The starting design was a nanobody that sat against an acyl-CoA thioester hydrolase from Bacteroidota, holding on mainly through CDR2 and CDR3. Nothing here was made or tested in a lab: the structures and outcomes are all predictions.

Target: MIIDEIEIRVRYGETDQMGVVHHGNYALYLEMARTEWLRSLGVSYKEMEDKGIMLPVISMSLNYKKSAFYDEVIKVKTILKKQPSVKIDFDFEITNQKGELLVLANTVLAFINMETKRPIKCPKYILDLIPE

Starting nanobody: QVQLQESGGGLVQAGGSLRLSCAASGSTFRPNGMGWYRQAPGKQRELVAHSLSKNALAYADSVKGRFTISRDNAKNTVYLQMNSLKPEDTAVYYCNAIQRLPGGEPERYWGQGTQVTVSS

Co-folded model of the target and the binder:
Amino acid sequence: MIIDEIEIRVRYGETDQMGVVHHGNYALYLEMARTEWLRSLGVSYKEMEDKGIMLPVISMSLNYKKSAFYDEVIKVKTILKKQPSVKIDFDFEITNQKGELLVLANTVLAFINMETKRPIKCPKYILDLIPE
Amino acid sequence: QVQLQESGGGLVQAGGSLRLSCAASGSTFRPNGMGWYRQAPGKQRELVAHSLSKNALAYADSVKGRFTISRDNAKNTVYLQMNSLKPEDTAVYYCNAIQRLPGGEPERYWGQGTQVTVSS
């Protein structure tokens, strides 16, 4: 099980007139978190795409527990519980600095060959970076 | 070329503590991740803990809460603090490093291993 955590300071443009983070912006926070999860392994999305492999989201779920507000620092925890196959499955937990749970989320992404448009297994060079 | 040298193993009573160290040779070698595996006699080598970055850590469920991995990048050294040791933790502990240069294939490096024996 691999866990990575990032901190994000909520910016004004991410909030409504009440200073509350718009629900749609959590998807962007999840993207930032899983991108940094891969980067911590030494993998960038750009490099993967340059190699002809894309990693689109095929499903996403978000469960909103409490609001996040402008200028608040939130922590996004990214959790990989099992080795990737054709799919990679991330769990997320978003908390504030008080330790209160704000959002539980999940994304499932699929490895796709950009030329053939077919699903493929997680590339070996990525699998070889995952401990276990 | 790259050498990983473990130290800090030994014999300890159950409930005791040990601290393993692993230094990587070569001042220009900067692996992406460093960590620890272990192998008990007759068993397959298994992950214990791995540090991919300051914030990206992996632990085996069997050691979570008892073992703490840490890393000193300036010294190119990884540490494993092992507390509340159990006889089941008896194994040879291997240092592992993973390096991937941009665009290249990942390379894994292994130490020679250090014996940890936990007596009841």

Residues are numbered sequentially along each chain, not by an antibody scheme. In CDR2, L57 paired backbone to backbone with I3 of the target's N-terminal strand, and L52 rested on target I2, L41 and P131. In CDR3, R100 formed a salt bridge with target E47, while I98 and P106 lay against the helix bearing target L129.

## Design 1: N55Y and G103H

Pairing N55Y in CDR2 with G103H in CDR3 was disfavored by the calculation. N55 had grazed target I3, D4 and E5, and the backbone of G103 had hydrogen-bonded to target E47. The variant could not be placed reliably, so neither larger side chain can be singled out.

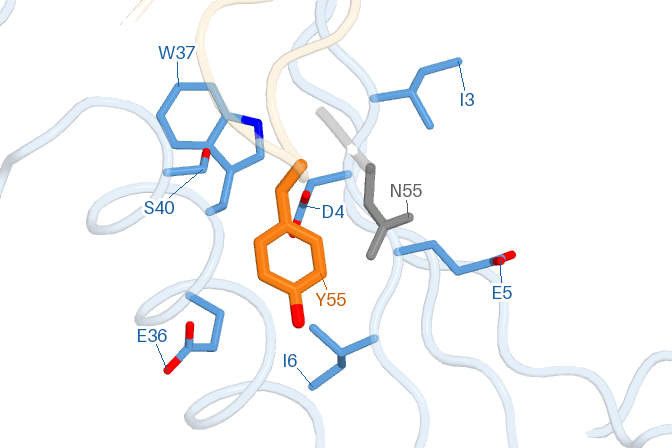
N55Y laid onto the earlier pose near target I3, D4 and E5, with the old side chain gray, the new one orange and target residues blue. Throughout, dashed lines are the polar contacts of just the one model drawn; the discussion ignores those that don't recur across predictions.

## Design 2: L52F

The calculation favored L52F, which became the running best. Phenylalanine met the same target residues as leucine (I2, L41 and P131), and its broader ring probably covered this hydrophobic patch more fully. Nearby, binder K54 gained a salt bridge with target E36 and a contact with S40.

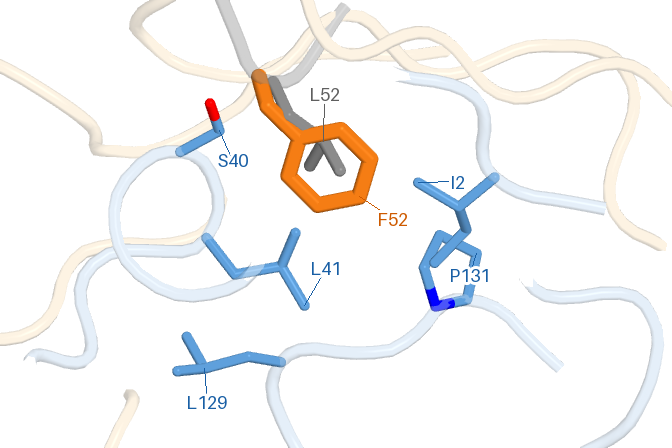
L52F among target I2, L41 and P131.

## Design 3: G103R

G103R made no real difference and was not kept. Glycine had only skimmed target E47 and K51, whereas arginine leaned on E47 and formed a salt bridge with target D50. Exposed charge pairs often bring little, because water already solvates both partners well.

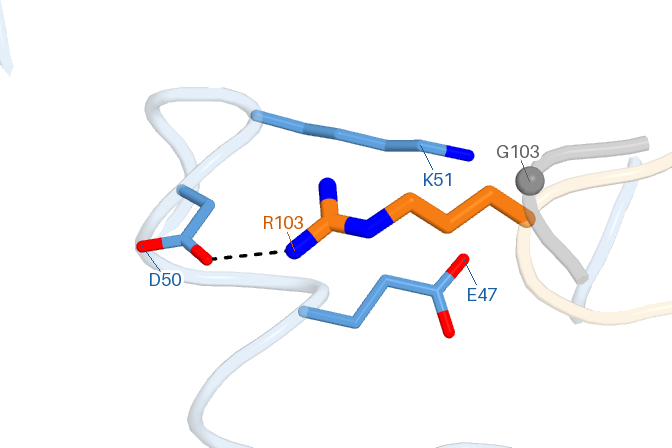
G103R beside target E47, D50 and K51.

## Design 4: A56M and L57H

Together, A56M and L57H in CDR2 were favored, and both joined the running best. Alanine had touched target D4 and hydrogen-bonded to it through the backbone. Methionine lost that bond but reached across target I2, D4, W37, S40 and L41. H57 kept the backbone pairing with target I3, while binder K54 lost its recent contacts. A flexible, nonpolar side chain bridging strand and helix is a plausible explanation, though neither replacement was tried alone.

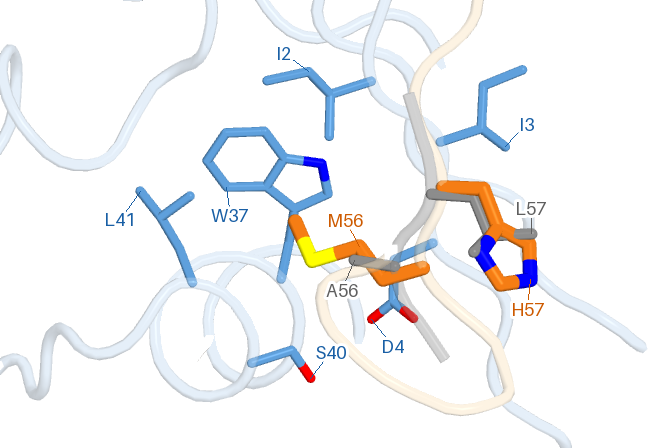
A56M and L57H with target I2, I3, D4, W37, S40 and L41.

## Design 5: Y59F

Y59F was favored by the calculation and carried forward. Tyrosine had hardly reached target M1, but with phenylalanine the two backbones hydrogen-bonded, extending CDR2's pairing along the strand. Since this was a main-chain bond, removing the hydroxyl presumably helped indirectly, by letting the segment settle closer.

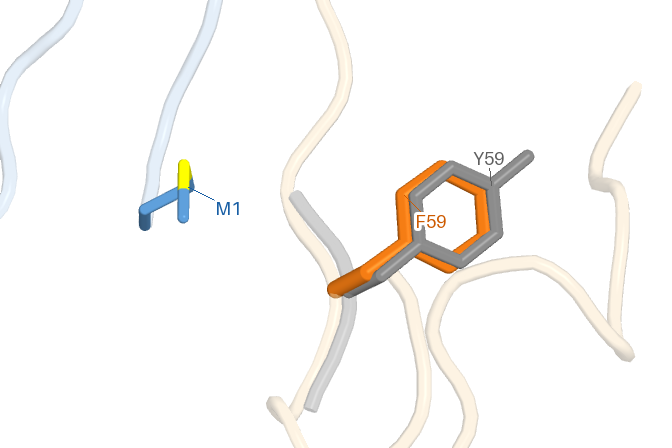
Y59F next to target M1.

## Design 6: H50V and M56K

The calculation disfavored H50V combined with M56K. Valine touched target P131 as histidine had. Lysine kept methionine's neighbors and added a salt bridge to target D4, plus hydrogen bonds to S40 and the W37 backbone. Burying a charge in these largely nonpolar surroundings may have cost more than the bonds returned, but the smaller residue at 50 could also be responsible.

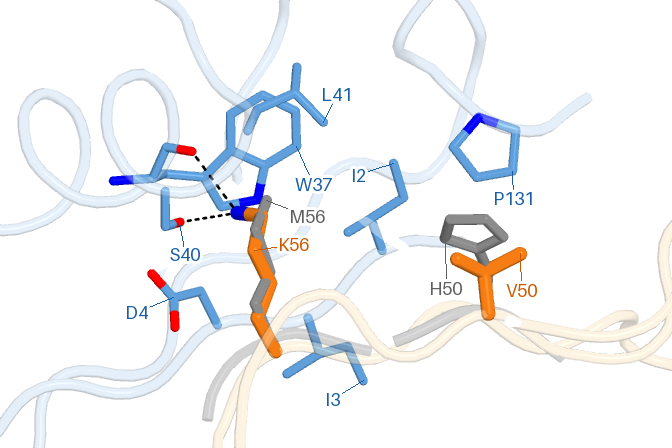
M56K and H50V with target D4, W37, S40, L41 and P131.

## Design 7: H57Y and A58M

H57Y with A58M was disfavored relative to the running best. Y57 kept the backbone bond to target I3 and also rested against that residue, while M58 spread from alanine's contact with target I2 onto M1 and P131. Binder N55 gained a bond to the target E5 backbone, but F59 and K64 lost their contacts with target M1. The added bulk may have pried up that end of the pairing.

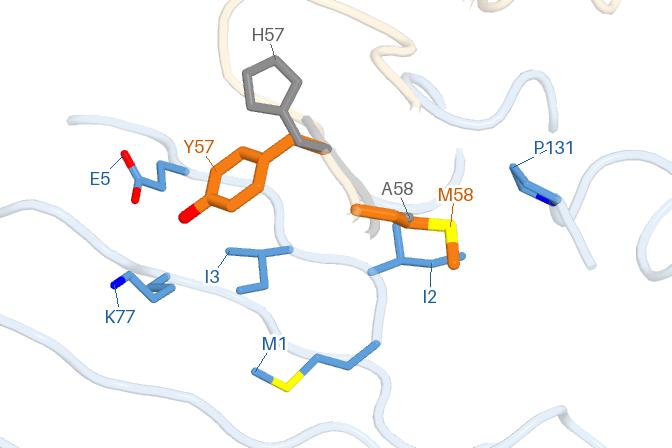
H57Y and A58M near target M1, I2, I3 and P131.

## Design 8: H50R

On its own, H50R was disfavored by the calculation. Arginine lay against target P131 just as histidine had, and small contacts were gained elsewhere, so the contacts do not explain the result. A long, charged side chain may suit this nonpolar spot poorly.

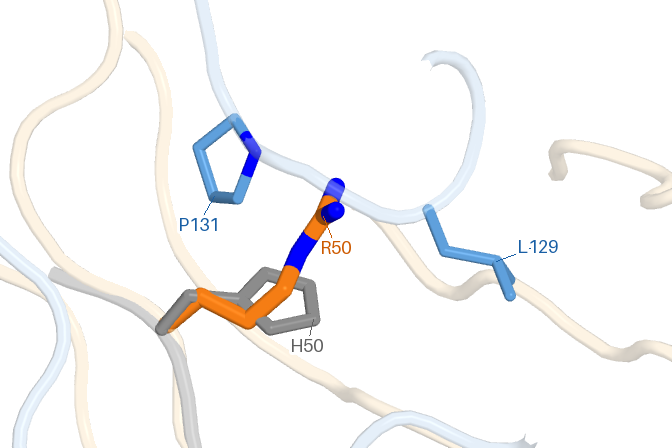
H50R near target L129 and P131.

## Design 9: G103P

With G103P, the calculation showed no preference, and glycine stayed. Proline restricts the backbone far more than glycine, yet it made the same glancing contact with target E47 and K51.

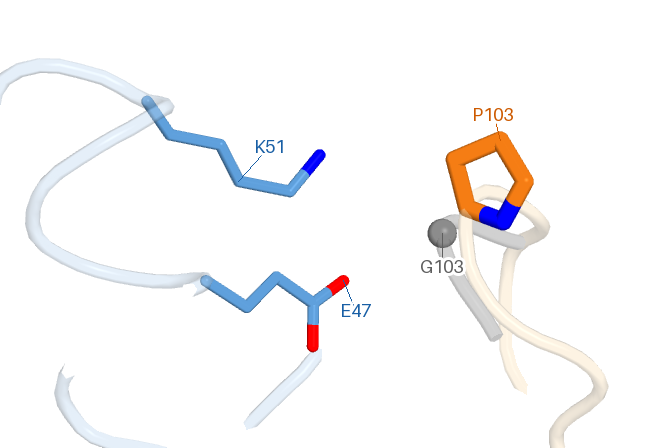
G103P beside target E47 and K51.

## Design 10: N32D and F59Y

N32D in CDR1, together with the reversal F59Y, was strongly disfavored. N32 had brushed target L41 and G42, whereas aspartate found no stable partner. Y59 lost the backbone bond to target M1. The disturbance spread: binder N55 lost its pairing with target E5, I98 left target L129, and R100 shifted its backbone partner from target G42 to L41. The result agreed with design 5, although the new negative charge may have contributed.

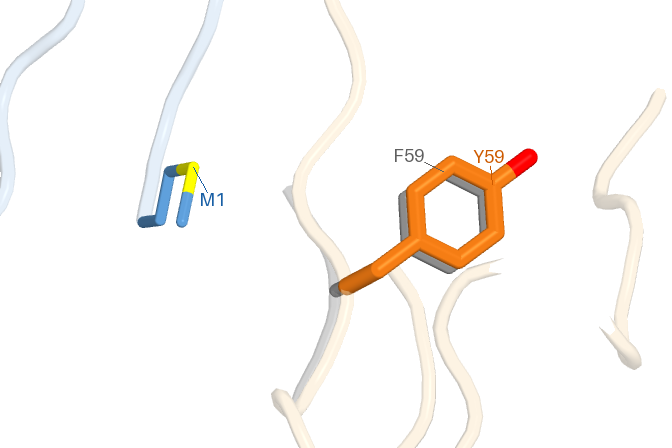
F59Y next to target M1.

## Design 11: R100L

The calculation disfavored R100L in CDR3. Arginine had lain along target Y125 and L129, hydrogen-bonded to the G42 backbone and formed a salt bridge with E47. Leucine kept only faint contact with G42 and L129. Arginine's reach and polar tip apparently outweighed any repulsion from nearby target K51.

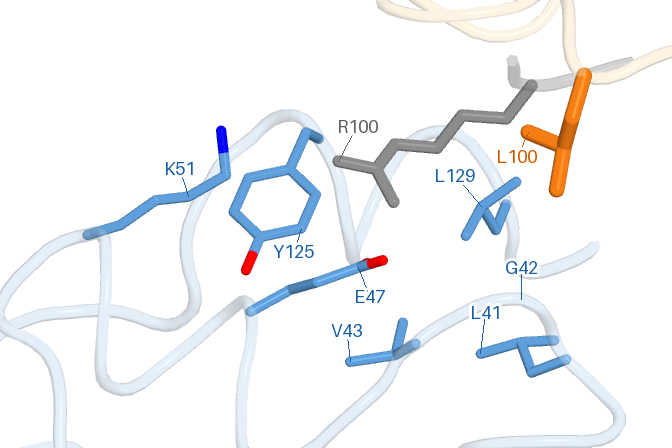
R100L among target G42, E47, K51, Y125 and L129.

## Design 12: G103S

G103S was also disfavored. Glycine's light touch on target E47 and K51 gave way to no lasting contact. Arginine and proline had both been tolerated here, so neither size nor lost flexibility offers a simple explanation.

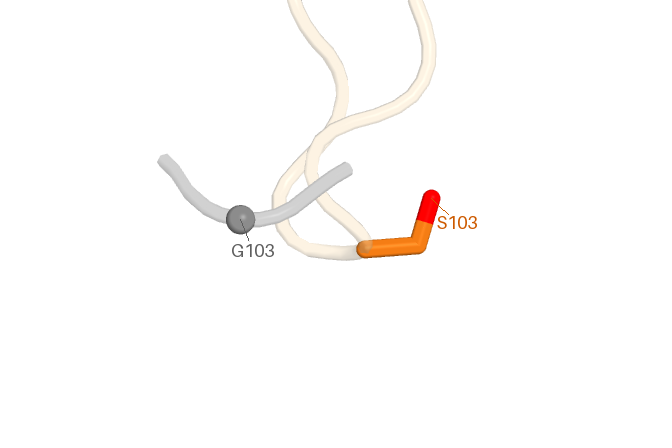
G103S, with the old binder laid onto the new pose and no target residue close enough to be drawn.

## Design 13: E105T

E105T in CDR3 left the outcome essentially unchanged and was set aside. Glutamate had sat close to the like charge of target D128. Threonine removed that pairing without finding a steady partner, which suggests the repulsion was minor.

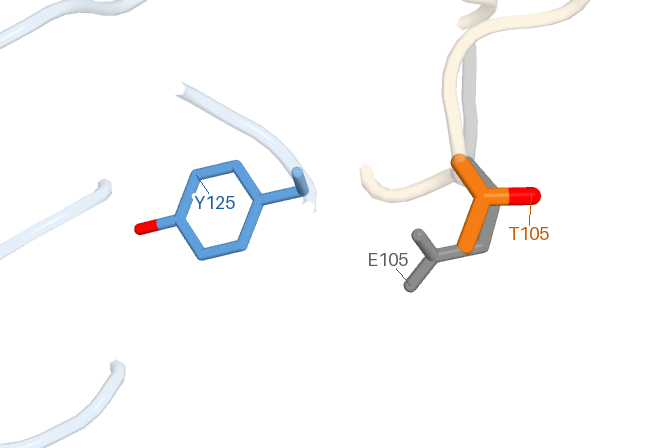
E105T near target Y125.

## Design 14: E105D

The calculation neither favored nor disfavored E105D, so the running best kept glutamate. The shorter aspartate no longer placed its charge close to target D128 and only grazed Y125.

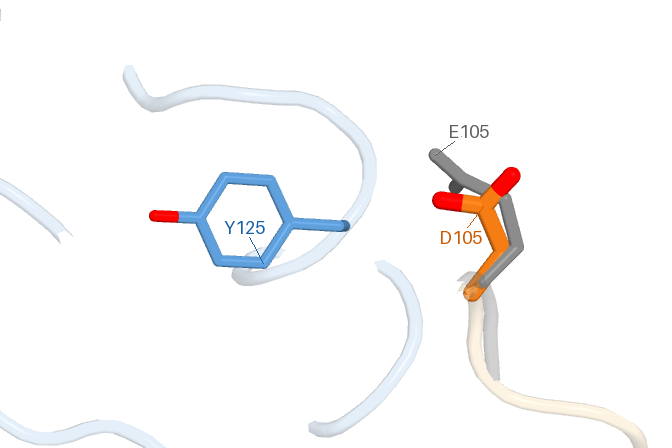
E105D near target Y125.

## Design 15: F52Y

F52Y came out about level with the running best and was not adopted. Tyrosine preserved the ring's contacts with target L41 and P131 and added a hydrogen bond to the L129 backbone. That bond may merely have repaid the cost of taking the hydroxyl out of water.

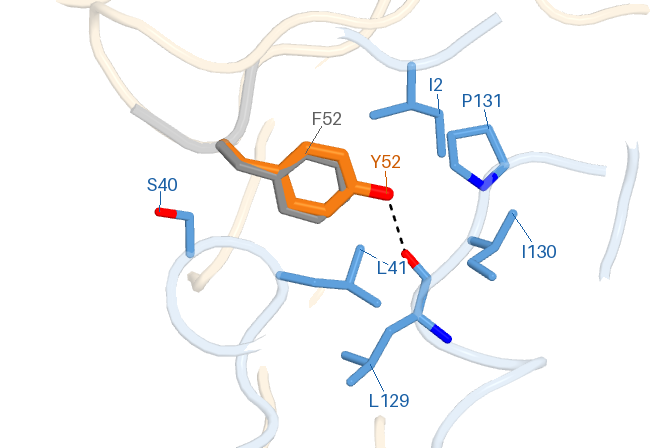
F52Y among target L41, L129 and P131.

## Design 16: E105D and R108K

Combining E105D with R108K was favored by the calculation, and both were kept. D105 again avoided target D128 and brushed Y125. R108 had hydrogen-bonded to the backbone of target D128 and I130, whereas lysine only skimmed D128. E105D alone had been neutral, which points to R108K or the combination, but the contacts do not explain the gain.

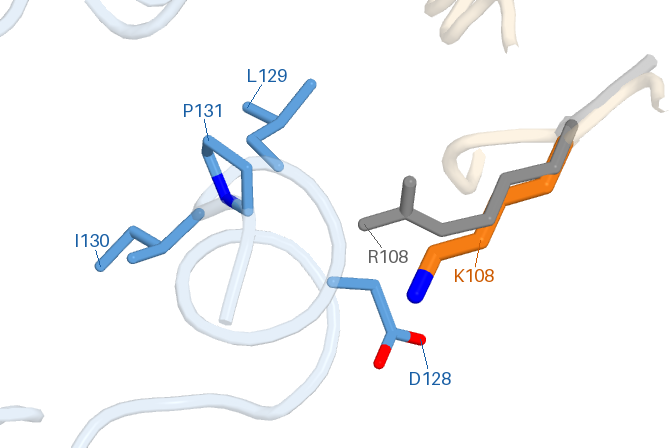
R108K near target D128, L129, I130 and P131.

## The overall best

Design 16 was the best overall, carrying L52F, A56M, L57H, Y59F, E105D and R108K. The calculation favored it by a wide margin over the start, and its interface was predicted with confidence.

Final nanobody: QVQLQESGGGLVQAGGSLRLSCAASGSTFRPNGMGWYRQAPGKQRELVAHSFSKNMHAFADSVKGRFTISRDNAKNTVYLQMNSLKPEDTAVYYCNAIQRLPGGDPEKYWGQGTQVTVSS

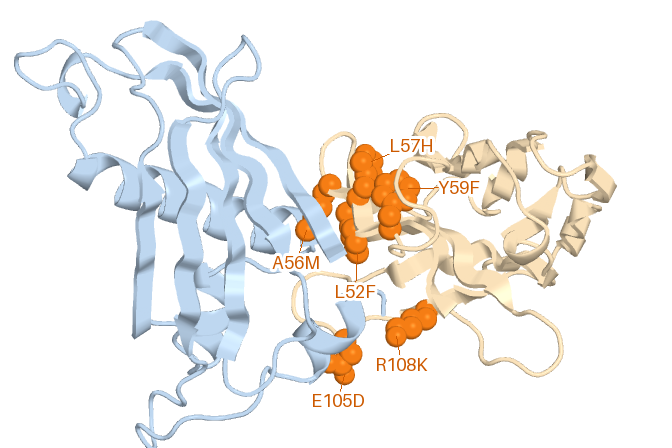
The final complex, with the target pale blue, the binder pale orange and side chains that differ from the start as orange spheres.

## What this target wants

The predictions favor a CDR2 that runs along the target's first strand, with binder N55, H57 and F59 bonding to the backbone of target E5, I3 and M1. Position 59 did better with phenylalanine than tyrosine, and enlarging 57 and 58 together was disfavored.

Beside that strand, the target's hydrophobic surface at I2, W37, L41 and P131 suited an aromatic ring at binder 52, either phenylalanine or tyrosine. The best designs also had methionine at 56 and histidine at 50. Designs with a positive charge at either position fared worse, even when they gained polar bonds.

In CDR3, the predictions favor keeping arginine at 100 to reach target G42 and E47, with nonpolar I98 and P106 against the helix bearing L129. Lysine at 108 was favored alongside aspartate at 105. Single replacements at 103 and 105 brought no gain, and serine at 103 is best avoided.